# Designing a minibinder against alanine racemase

The target is alanine racemase from an unclassified Deinococcus, possibly just one domain of the protein. Alanine racemases interconvert L- and D-alanine, supplying the D form for bacterial cell walls.

Target sequence: APAHLRAHVPLTPVMTVQASVTHLHTVPAGETVSYGGLWRATRDTPVATVGIGYADGYPRNATGRAEVLVAGQRRPVLGRICMDQLMIDVTGLNVQPGDPVTLWTQRELTVTDVAAWGGTVEYEVLTGVGDRVERQMGETP

The starting design is a 76-residue minibinder: QPNRNIRVNFDIPEGRPAPVQRIRKGDDIIIPFEQRDGDELLVYLFRTPDKNSPPILYLAARMTPEQLRALLDALR

Backbone model:
Amino acid sequence: APAHLRAHVPLTPVMTVQASVTHLHTVPAGETVSYGGLWRATRDTPVATVGIGYADGYPRNATGRAEVLVAGQRRPVLGRICMDQLMIDVTGLNVQPGDPVTLWTQRELTVTDVAAWGGTVEYEVLTGVGDRVERQMGETP
Amino acid sequence: QPNRNIRVNFDIPEGRPAPVQRIRKGDDIIIPFEQRDGDELLVYLFRTPDKNSPPILYLAARMTPEQLRALLDALR
């Protein structure tokens, strides 16, 4: 087994991971947002597609549990986390394509939350971000 | 192909701290920095994605020396 699985090492990362809204649409009552029908709209629901998926290192097993920060609020990830995208409920928010969505940050929604949702440890989440993702030193905008 | 939809920001070490040491664990390079007026370290982990690429910063975290030892013991 990998060494990281033999001991939980709590971490306090100084990282923020964000992804852009790529698309917006309204999911009509009674319809689903992703393969397998894991989430079904109970009313017409505005849904944002976010350009991050498990191919980028976001834990696939966080399906059904994950939340994000958008427009200053925590919002659920709807349905399956897909290879290169995920969907979020943006009811009551003024969200546009290009807007940032926070997957984790230092204080409010943390990598510990993401790891717990994904059934893994913080180290795996942090080091799982793909090497082709843009990395910047400095403050989050 | 880069995923231009995703951005990762890392904190910059305050001031011009000196690295405590450079630690190699396989393909990982771990560089702890002392922090001003604290007993915590700012720890950077770099990985080389392949032998022909420069190391890439994958992890930045604050931790005590005891937590750093635990991390190093957990790595191969």

The target site includes two strand segments, M15 to S20 and E134 to M137, a helical patch around Y123, L126 and T127, and loops at both ends of the chain. All structures and binding effects here are computed estimates that only experiments could confirm.

Each variant is built on, and compared with, the best design so far, called the template. Changes always refer to binder residues.

## R62A and M63F

Binder R62, in strand 5, pairs its backbone with target T12 and packs against V14, while its neighbour M63 only grazes target L11. Our model estimates that R62A with M63F greatly diminishes binding.

No reliable pose emerges. Shortening one side chain may remove packing, and enlarging the next may cause crowding, but the effects cannot be separated.

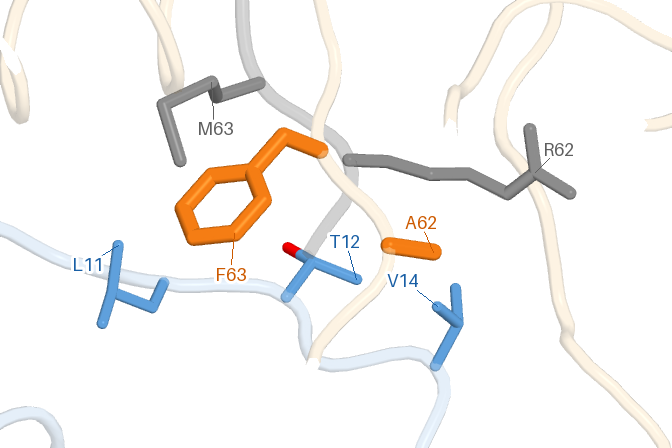
R62A and M63F near target L11, T12 and V14, with the variant laid onto the earlier pose, old side chains gray, new ones orange and target residues blue. Throughout, dashed lines are the polar contacts of just the one model drawn; a bond that most other predictions lack is treated as absent in the text.

## D11K and A74V

Binder D11, in the loop after strand 1, makes a backbone hydrogen bond with target V14. A74, in the binder's helix, lightly brushes target H4, R6, A7 and V9. Introducing D11K and A74V lowers the predicted affinity.

The model cannot place this variant confidently, so contacts cannot tell us whether the charge reversal or the added bulk is responsible.

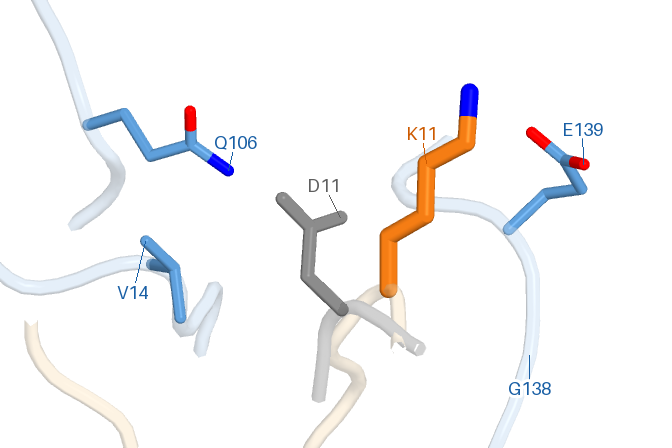
D11K with target V14, Q106, G138 and E139.

## A61V

Binder A61, in strand 5, lies at the edge of contact with target T12, P13 and V14. In the calculations, A61V appears to compromise binding.

The pose is again uncertain. Both flanking binder residues pair their backbones with the target, so a branched side chain may not fit between the closely held chains.

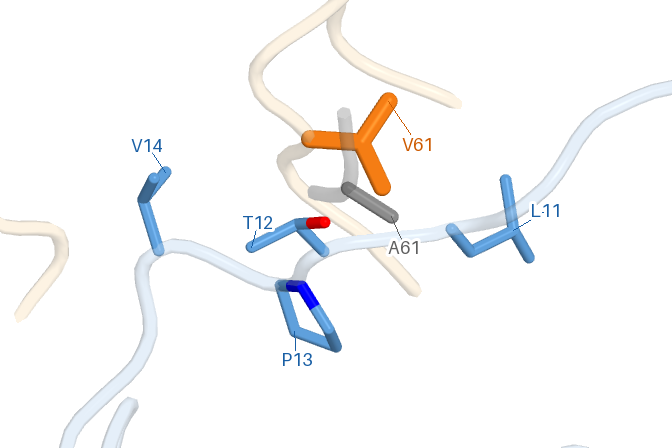
A61V with target L11, T12, P13 and V14.

## D11I

This variant alters only binder D11, the backbone partner of target V14. The model estimates that D11I sharply diminishes binding, and it finds no dependable pose.

Isoleucine has the same backbone groups, which points to the side chain. Aspartate may help shape this loop or make polar contacts, a reading that also fits the lysine variant.

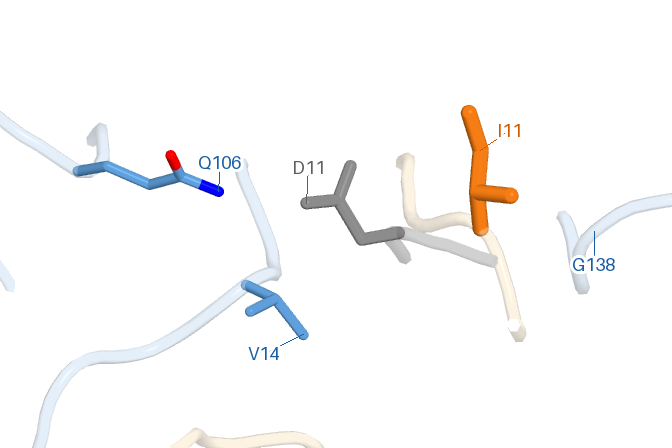
D11I with target V14, Q106 and G138.

## N9E and Y58H

Binder N9, in strand 1, pairs with the backbone of target T16 and hydrogen-bonds to T140. Y58, in binder strand 5, rests on target T127. Introducing N9E and Y58H is predicted to lower affinity.

E9 keeps the backbone pairing but loses target T140. H58 hydrogen-bonds to target R135 and the T127 backbone, while other binder contacts with Y123 and M137 disappear. The new polar bonds apparently do not repay these losses.

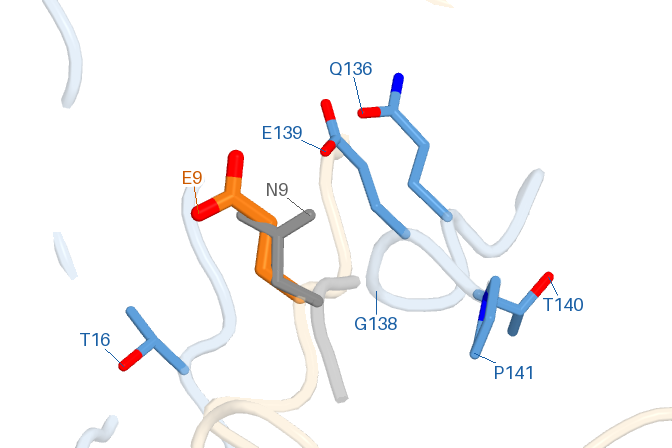
N9E with target T16, Q136 and G138 to P141.

## Y44F and L71W

Binder Y44, in strand 4, packs against target M137, and L71, in the helix, against target V9. In the calculations, Y44F with L71W appears to boost binding, and both changes enter the template.

F44 hardly reaches M137, whereas W71 spans target V9, L11 and Y123. The binder's tail also gains backbone hydrogen bonds with target H4 and R6. A broad ring bridging hydrophobic residues is a plausible cause, although Y44F may contribute.

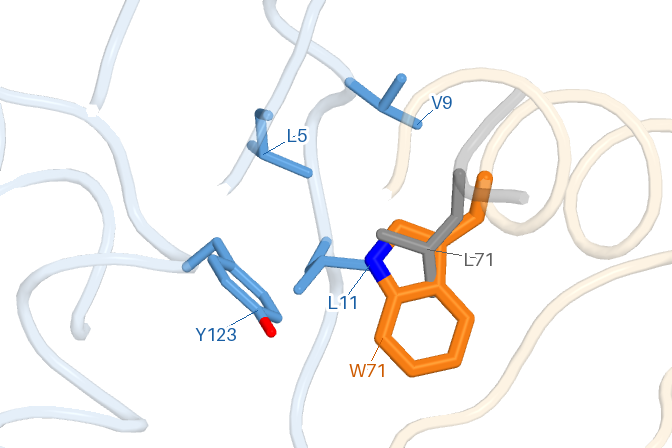
L71W with target L5, V9, L11 and Y123.

## I6S

Binder I6, in strand 1, packs against target I52, D56 and V133. Our model estimates that I6S strengthens binding, so it is carried forward.

S6 touches target A19 and I52 and pairs its backbone with E134. Nearby, binder N3 gains backbone pairing with target R132, and N5 reaches target T22, although W71 loses target L11. The smaller side chain probably lets this end of the strand settle closer.

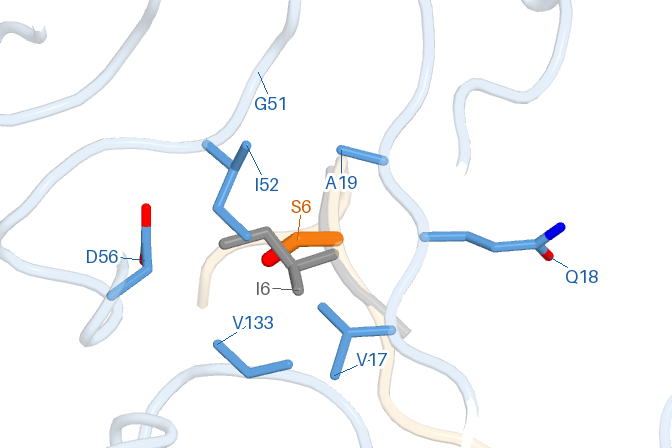
I6S with target V17, Q18, A19, G51, I52, D56 and V133.

## N9Y and L57R

Binder N9 now contacts target T16, Q136, G138 and T140. L57, in binder strand 5, lies against target M137 and hydrogen-bonds through its backbone to R135. Introducing N9Y and L57R greatly lowers the predicted affinity.

Y9 spreads over target Q18, Q136, T140 and P141, and R57 keeps the leucine's contacts, but binder S6 loses its pairing with target E134. The contacts explain little of so large a drop. One possibility is that a positive charge is unwelcome beside target R135 and M137.

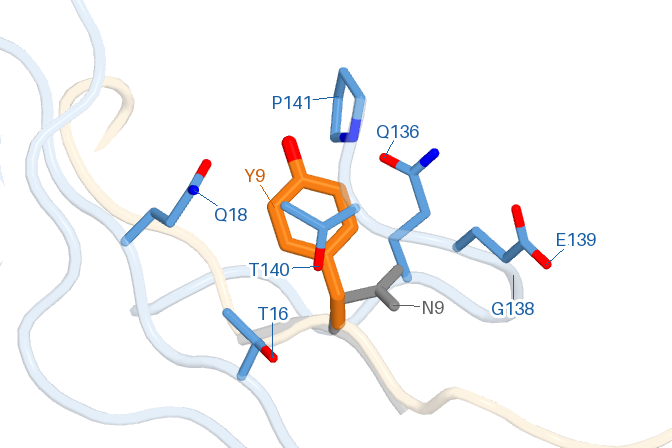
N9Y with target T16, Q18, Q136 and G138 to P141.

## N9Y and W71F

Here N9Y comes with a change in the helix. Binder N9 has the contacts just described, and W71 packs only against target Y123. In the calculations, N9Y with W71F appears to boost binding, and the pair joins the template.

Y9 again covers target Q18, Q136, T140 and P141, while F71 reaches target L5, L11 and Y123. Binder R7 gains a salt bridge with target E134, and A74 pairs with the backbone of target R6. Both rings broaden their packing, so either could be responsible. The result also makes L57R the likelier cause of the previous drop.

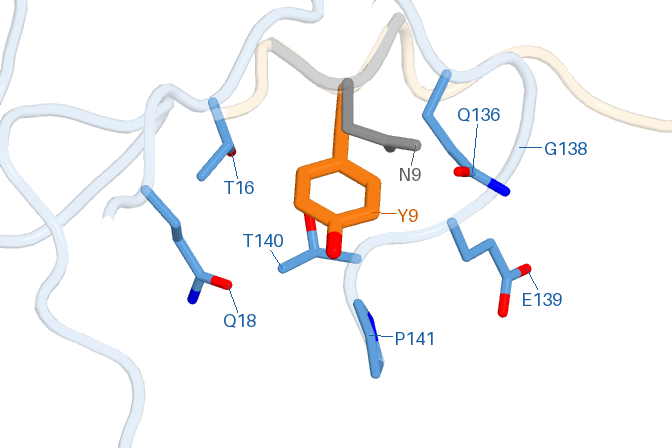
N9Y with target T16, Q18, Q136 and G138 to P141.

## Y9Q and L45K

Binder Y9 lies across target Q18, Q136, T140 and P141, while L45, in strand 4, scarcely meets target Y123. The model estimates that Y9Q with L45K strongly diminishes binding.

Q9 retains only target Q136 and the backbone pairing with T16, and binder S6 and R7 lose their bonds to target E134. K45 hydrogen-bonds to Y123, but that seems a poor exchange for the ring's coverage.

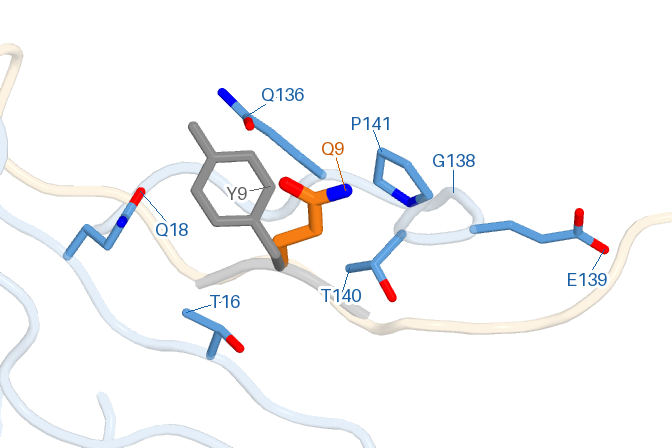
Y9Q with target T16, Q18, Q136 and G138 to P141.

## Y9Q and A74L

The same replacement of binder Y9 is now combined with a change at A74, which packs against target L5 and pairs with the R6 backbone. Introducing Y9Q and A74L is expected to lower affinity.

Q9 keeps just its backbone pairing. L74 shifts to target A7 and V9, and binder F71 loses target L5. Both glutamine variants shed packing at position 9, which suggests that the ring matters, though neither isolates it.

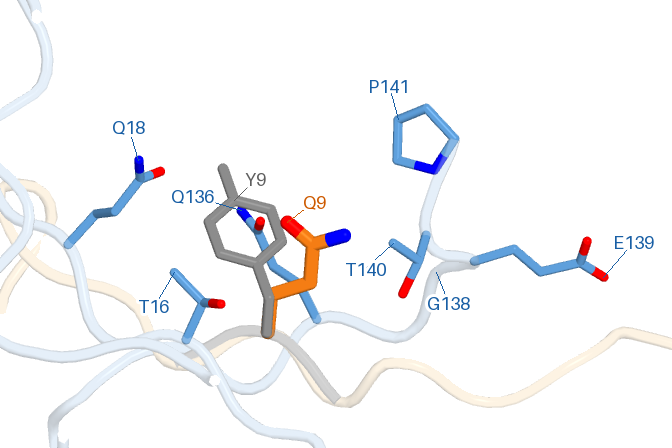
Y9Q with target T16, Q18, Q136 and G138 to P141.

## S6M and A61H

Binder S6 sits against target A19 and I52 and pairs with E134, while A61 just skims target T12, P13 and V14. In the calculations, S6M with A61H appears to compromise binding severely.

M6 touches target I52, D56, V129 and V133, and H61 touches target L11, T12 and P13. However, the E134 pairing goes, as do binder N3's contacts with target R132 and N5's with T22. As with isoleucine at 6 and valine at 61, bulk probably obstructs a close backbone approach.

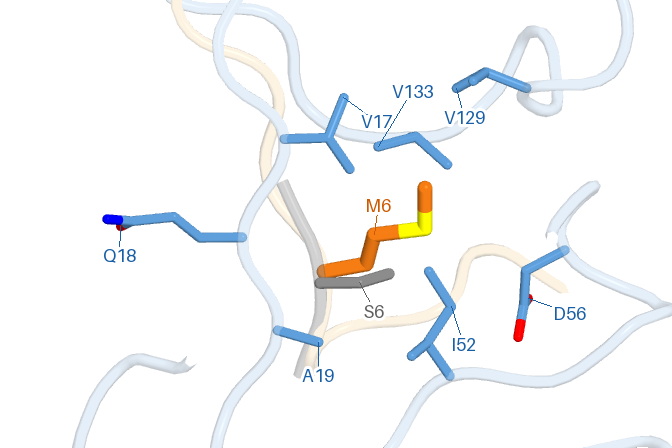
S6M with target V17, Q18, A19, I52, D56, V129 and V133.

## V8A and L59M

Binder V8, in strand 1, nestles among target V17, V129, V133 and R135, and L59, in strand 5, meets target L126. Our model estimates that V8A with L59M greatly weakens binding.

A8 keeps its backbone bonds to target E134 and Q136 but loses the valine's packing, whereas M59 still meets L126. An underfilled hydrophobic pocket is the likelier explanation.

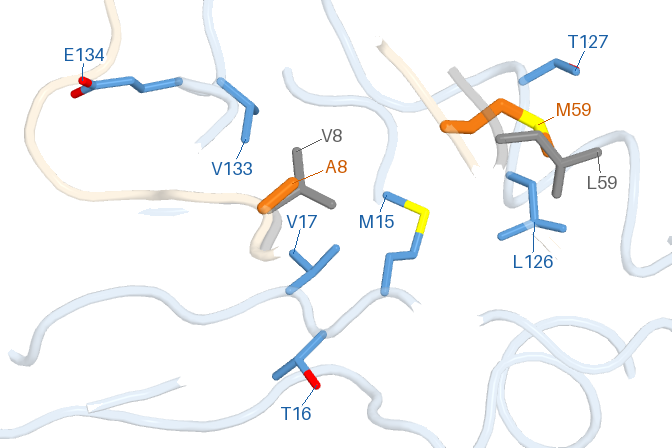
V8A and L59M with target M15, T16, V17, L126, T127, V133 and E134.

## R62K and R76T

Binder R62 pairs with target T12 and lies against V14, and the terminal R76 touches target R6. Introducing R62K and R76T leaves the predicted affinity about the same, and the template stays.

Both replacements preserve those contacts, and K62 adds packing against T12. Lysine's long chain can apparently stand in for arginine's.

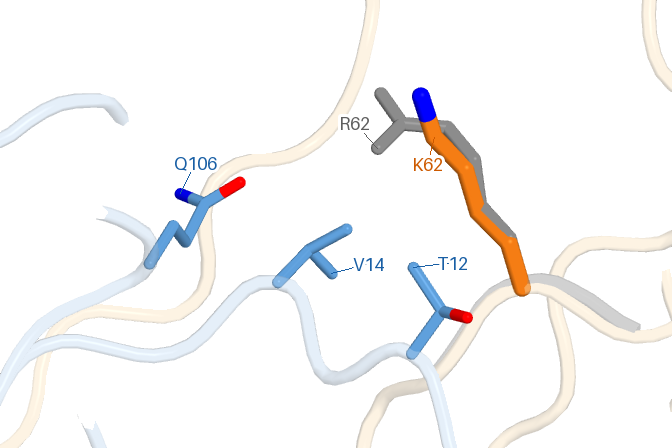
R62K with target T12, V14 and Q106.

## F71I and R76E

Binder F71 bridges target L5, L11 and Y123, while R76 rests on target R6. In the calculations, F71I with R76E appears to compromise binding.

I71 reaches only target V9, as the original leucine did, and E76 makes no lasting contact. Binder A74 also loses its pairing with target R6. An aliphatic side chain may cover this patch less well than a ring, though R76E could share the blame.

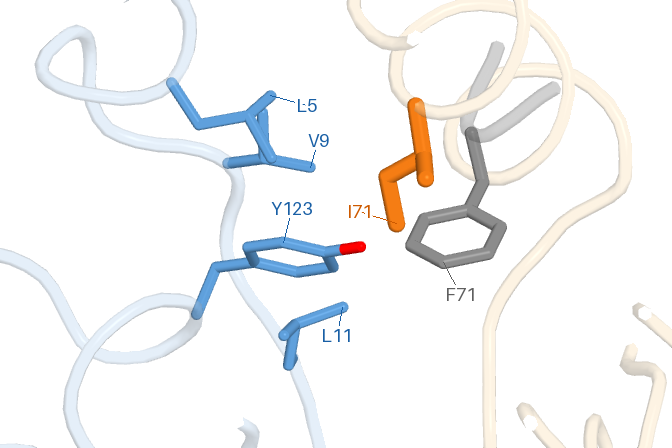
F71I with target L5, V9, L11 and Y123.

## A74H

Binder A74 holds the helix end against target L5 and the backbone of R6. The model estimates that A74H diminishes binding.

H74 meets target Y123 instead, and binder F71 and L75 both lose target L5. A larger side chain probably displaces the target's N-terminal loop, which would also fit the valine and leucine variants.

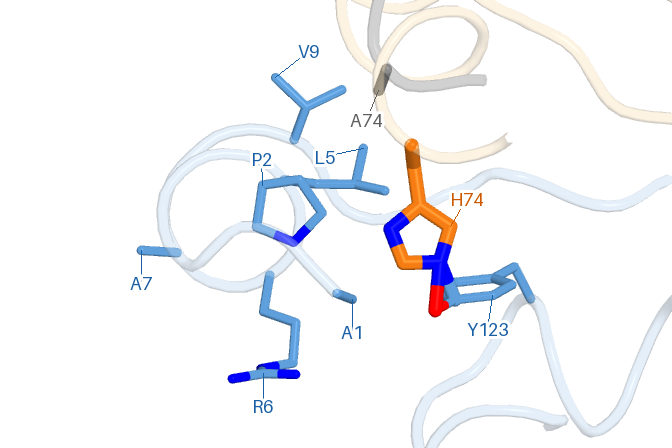
A74H with target A1, P2, L5, R6, A7, V9 and Y123.

## N3M and I56F

Binder N3, in the N-terminal loop, hydrogen-bonds with target G51, D56 and R132. I56, in binder strand 5, packs against target D131 and R135. Introducing N3M and I56F lowers the predicted affinity.

F56 keeps the same partners, but M3 has no stable contact. Methionine lacks asparagine's amide, so the loss of a polar anchor is the likelier cause.

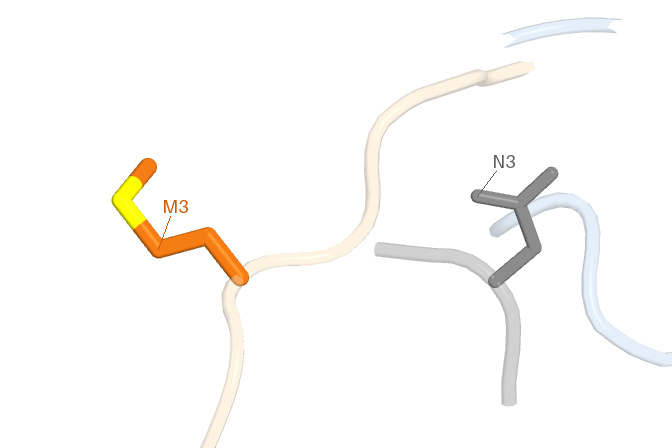
N3M, with the old binder laid onto the new pose and no target residue close enough to draw.

## F71H and L75R

Binder F71 packs against target L5, L11 and Y123, and L75, just past the helix, also touches L5. In the calculations, F71H with L75R appears to weaken binding greatly.

H71 retains only Y123, R75 makes no persistent contact, and binder A74 loses L5 too. Two more polar side chains seem to dissolve this hydrophobic cluster.

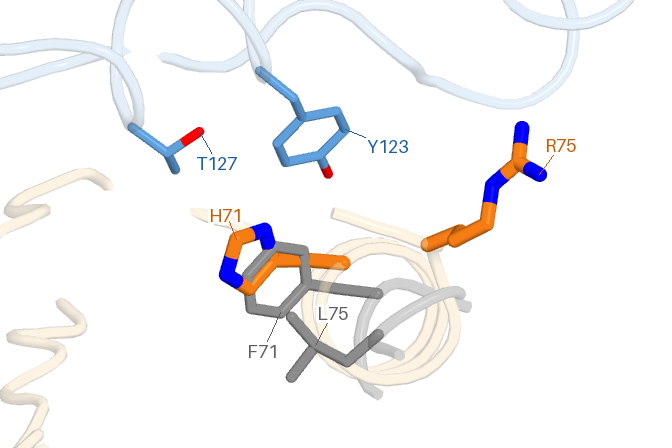
F71H and L75R near target Y123 and T127, with the old binder laid onto the new pose.

## The resulting design

The best design overall is the template formed by N9Y and W71F: QPNRNSRVYFDIPEGRPAPVQRIRKGDDIIIPFEQRDGDELLVFLFRTPDKNSPPILYLAARMTPEQLRAFLDALR

It differs from the start by I6S, N9Y, Y44F and L71F. Its interface is confidently modelled, and it is predicted to bind far better than the starting design.

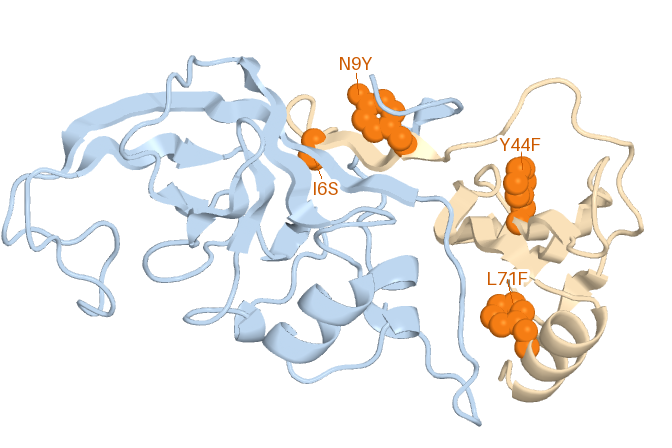
The whole final complex, with the target pale blue, the binder pale orange and side chains that differ from the start as orange spheres.

## What this target wants from a binder

The predictions favor close backbone pairing, with binder residues 5 to 11 running along target V14 to S20 and E134 to G138. Along this stretch, they favor a small residue at 6, a pocket-filling valine at 8, tyrosine at 9 and aspartate at 11, with asparagine at 3 as a polar anchor. Binder F10, never varied, packs against target M15, R135 and M137.

Binder strand 5 adds a second line of contact, where the preference is for leucine at 57, alanine at 61 and arginine or lysine at 62. At the helix end, hydrophobic F71, small A74 and L75 gather around target L5, with the ring extending to L11 and Y123.

The predictions disfavor bulk at 6, 61 and 74, isoleucine at 11, and polar replacements in the cluster around target L5. Many of these preferences rest on paired changes, so the evidence is most direct at binder positions 6, 11, 61 and 74, each of which was changed alone.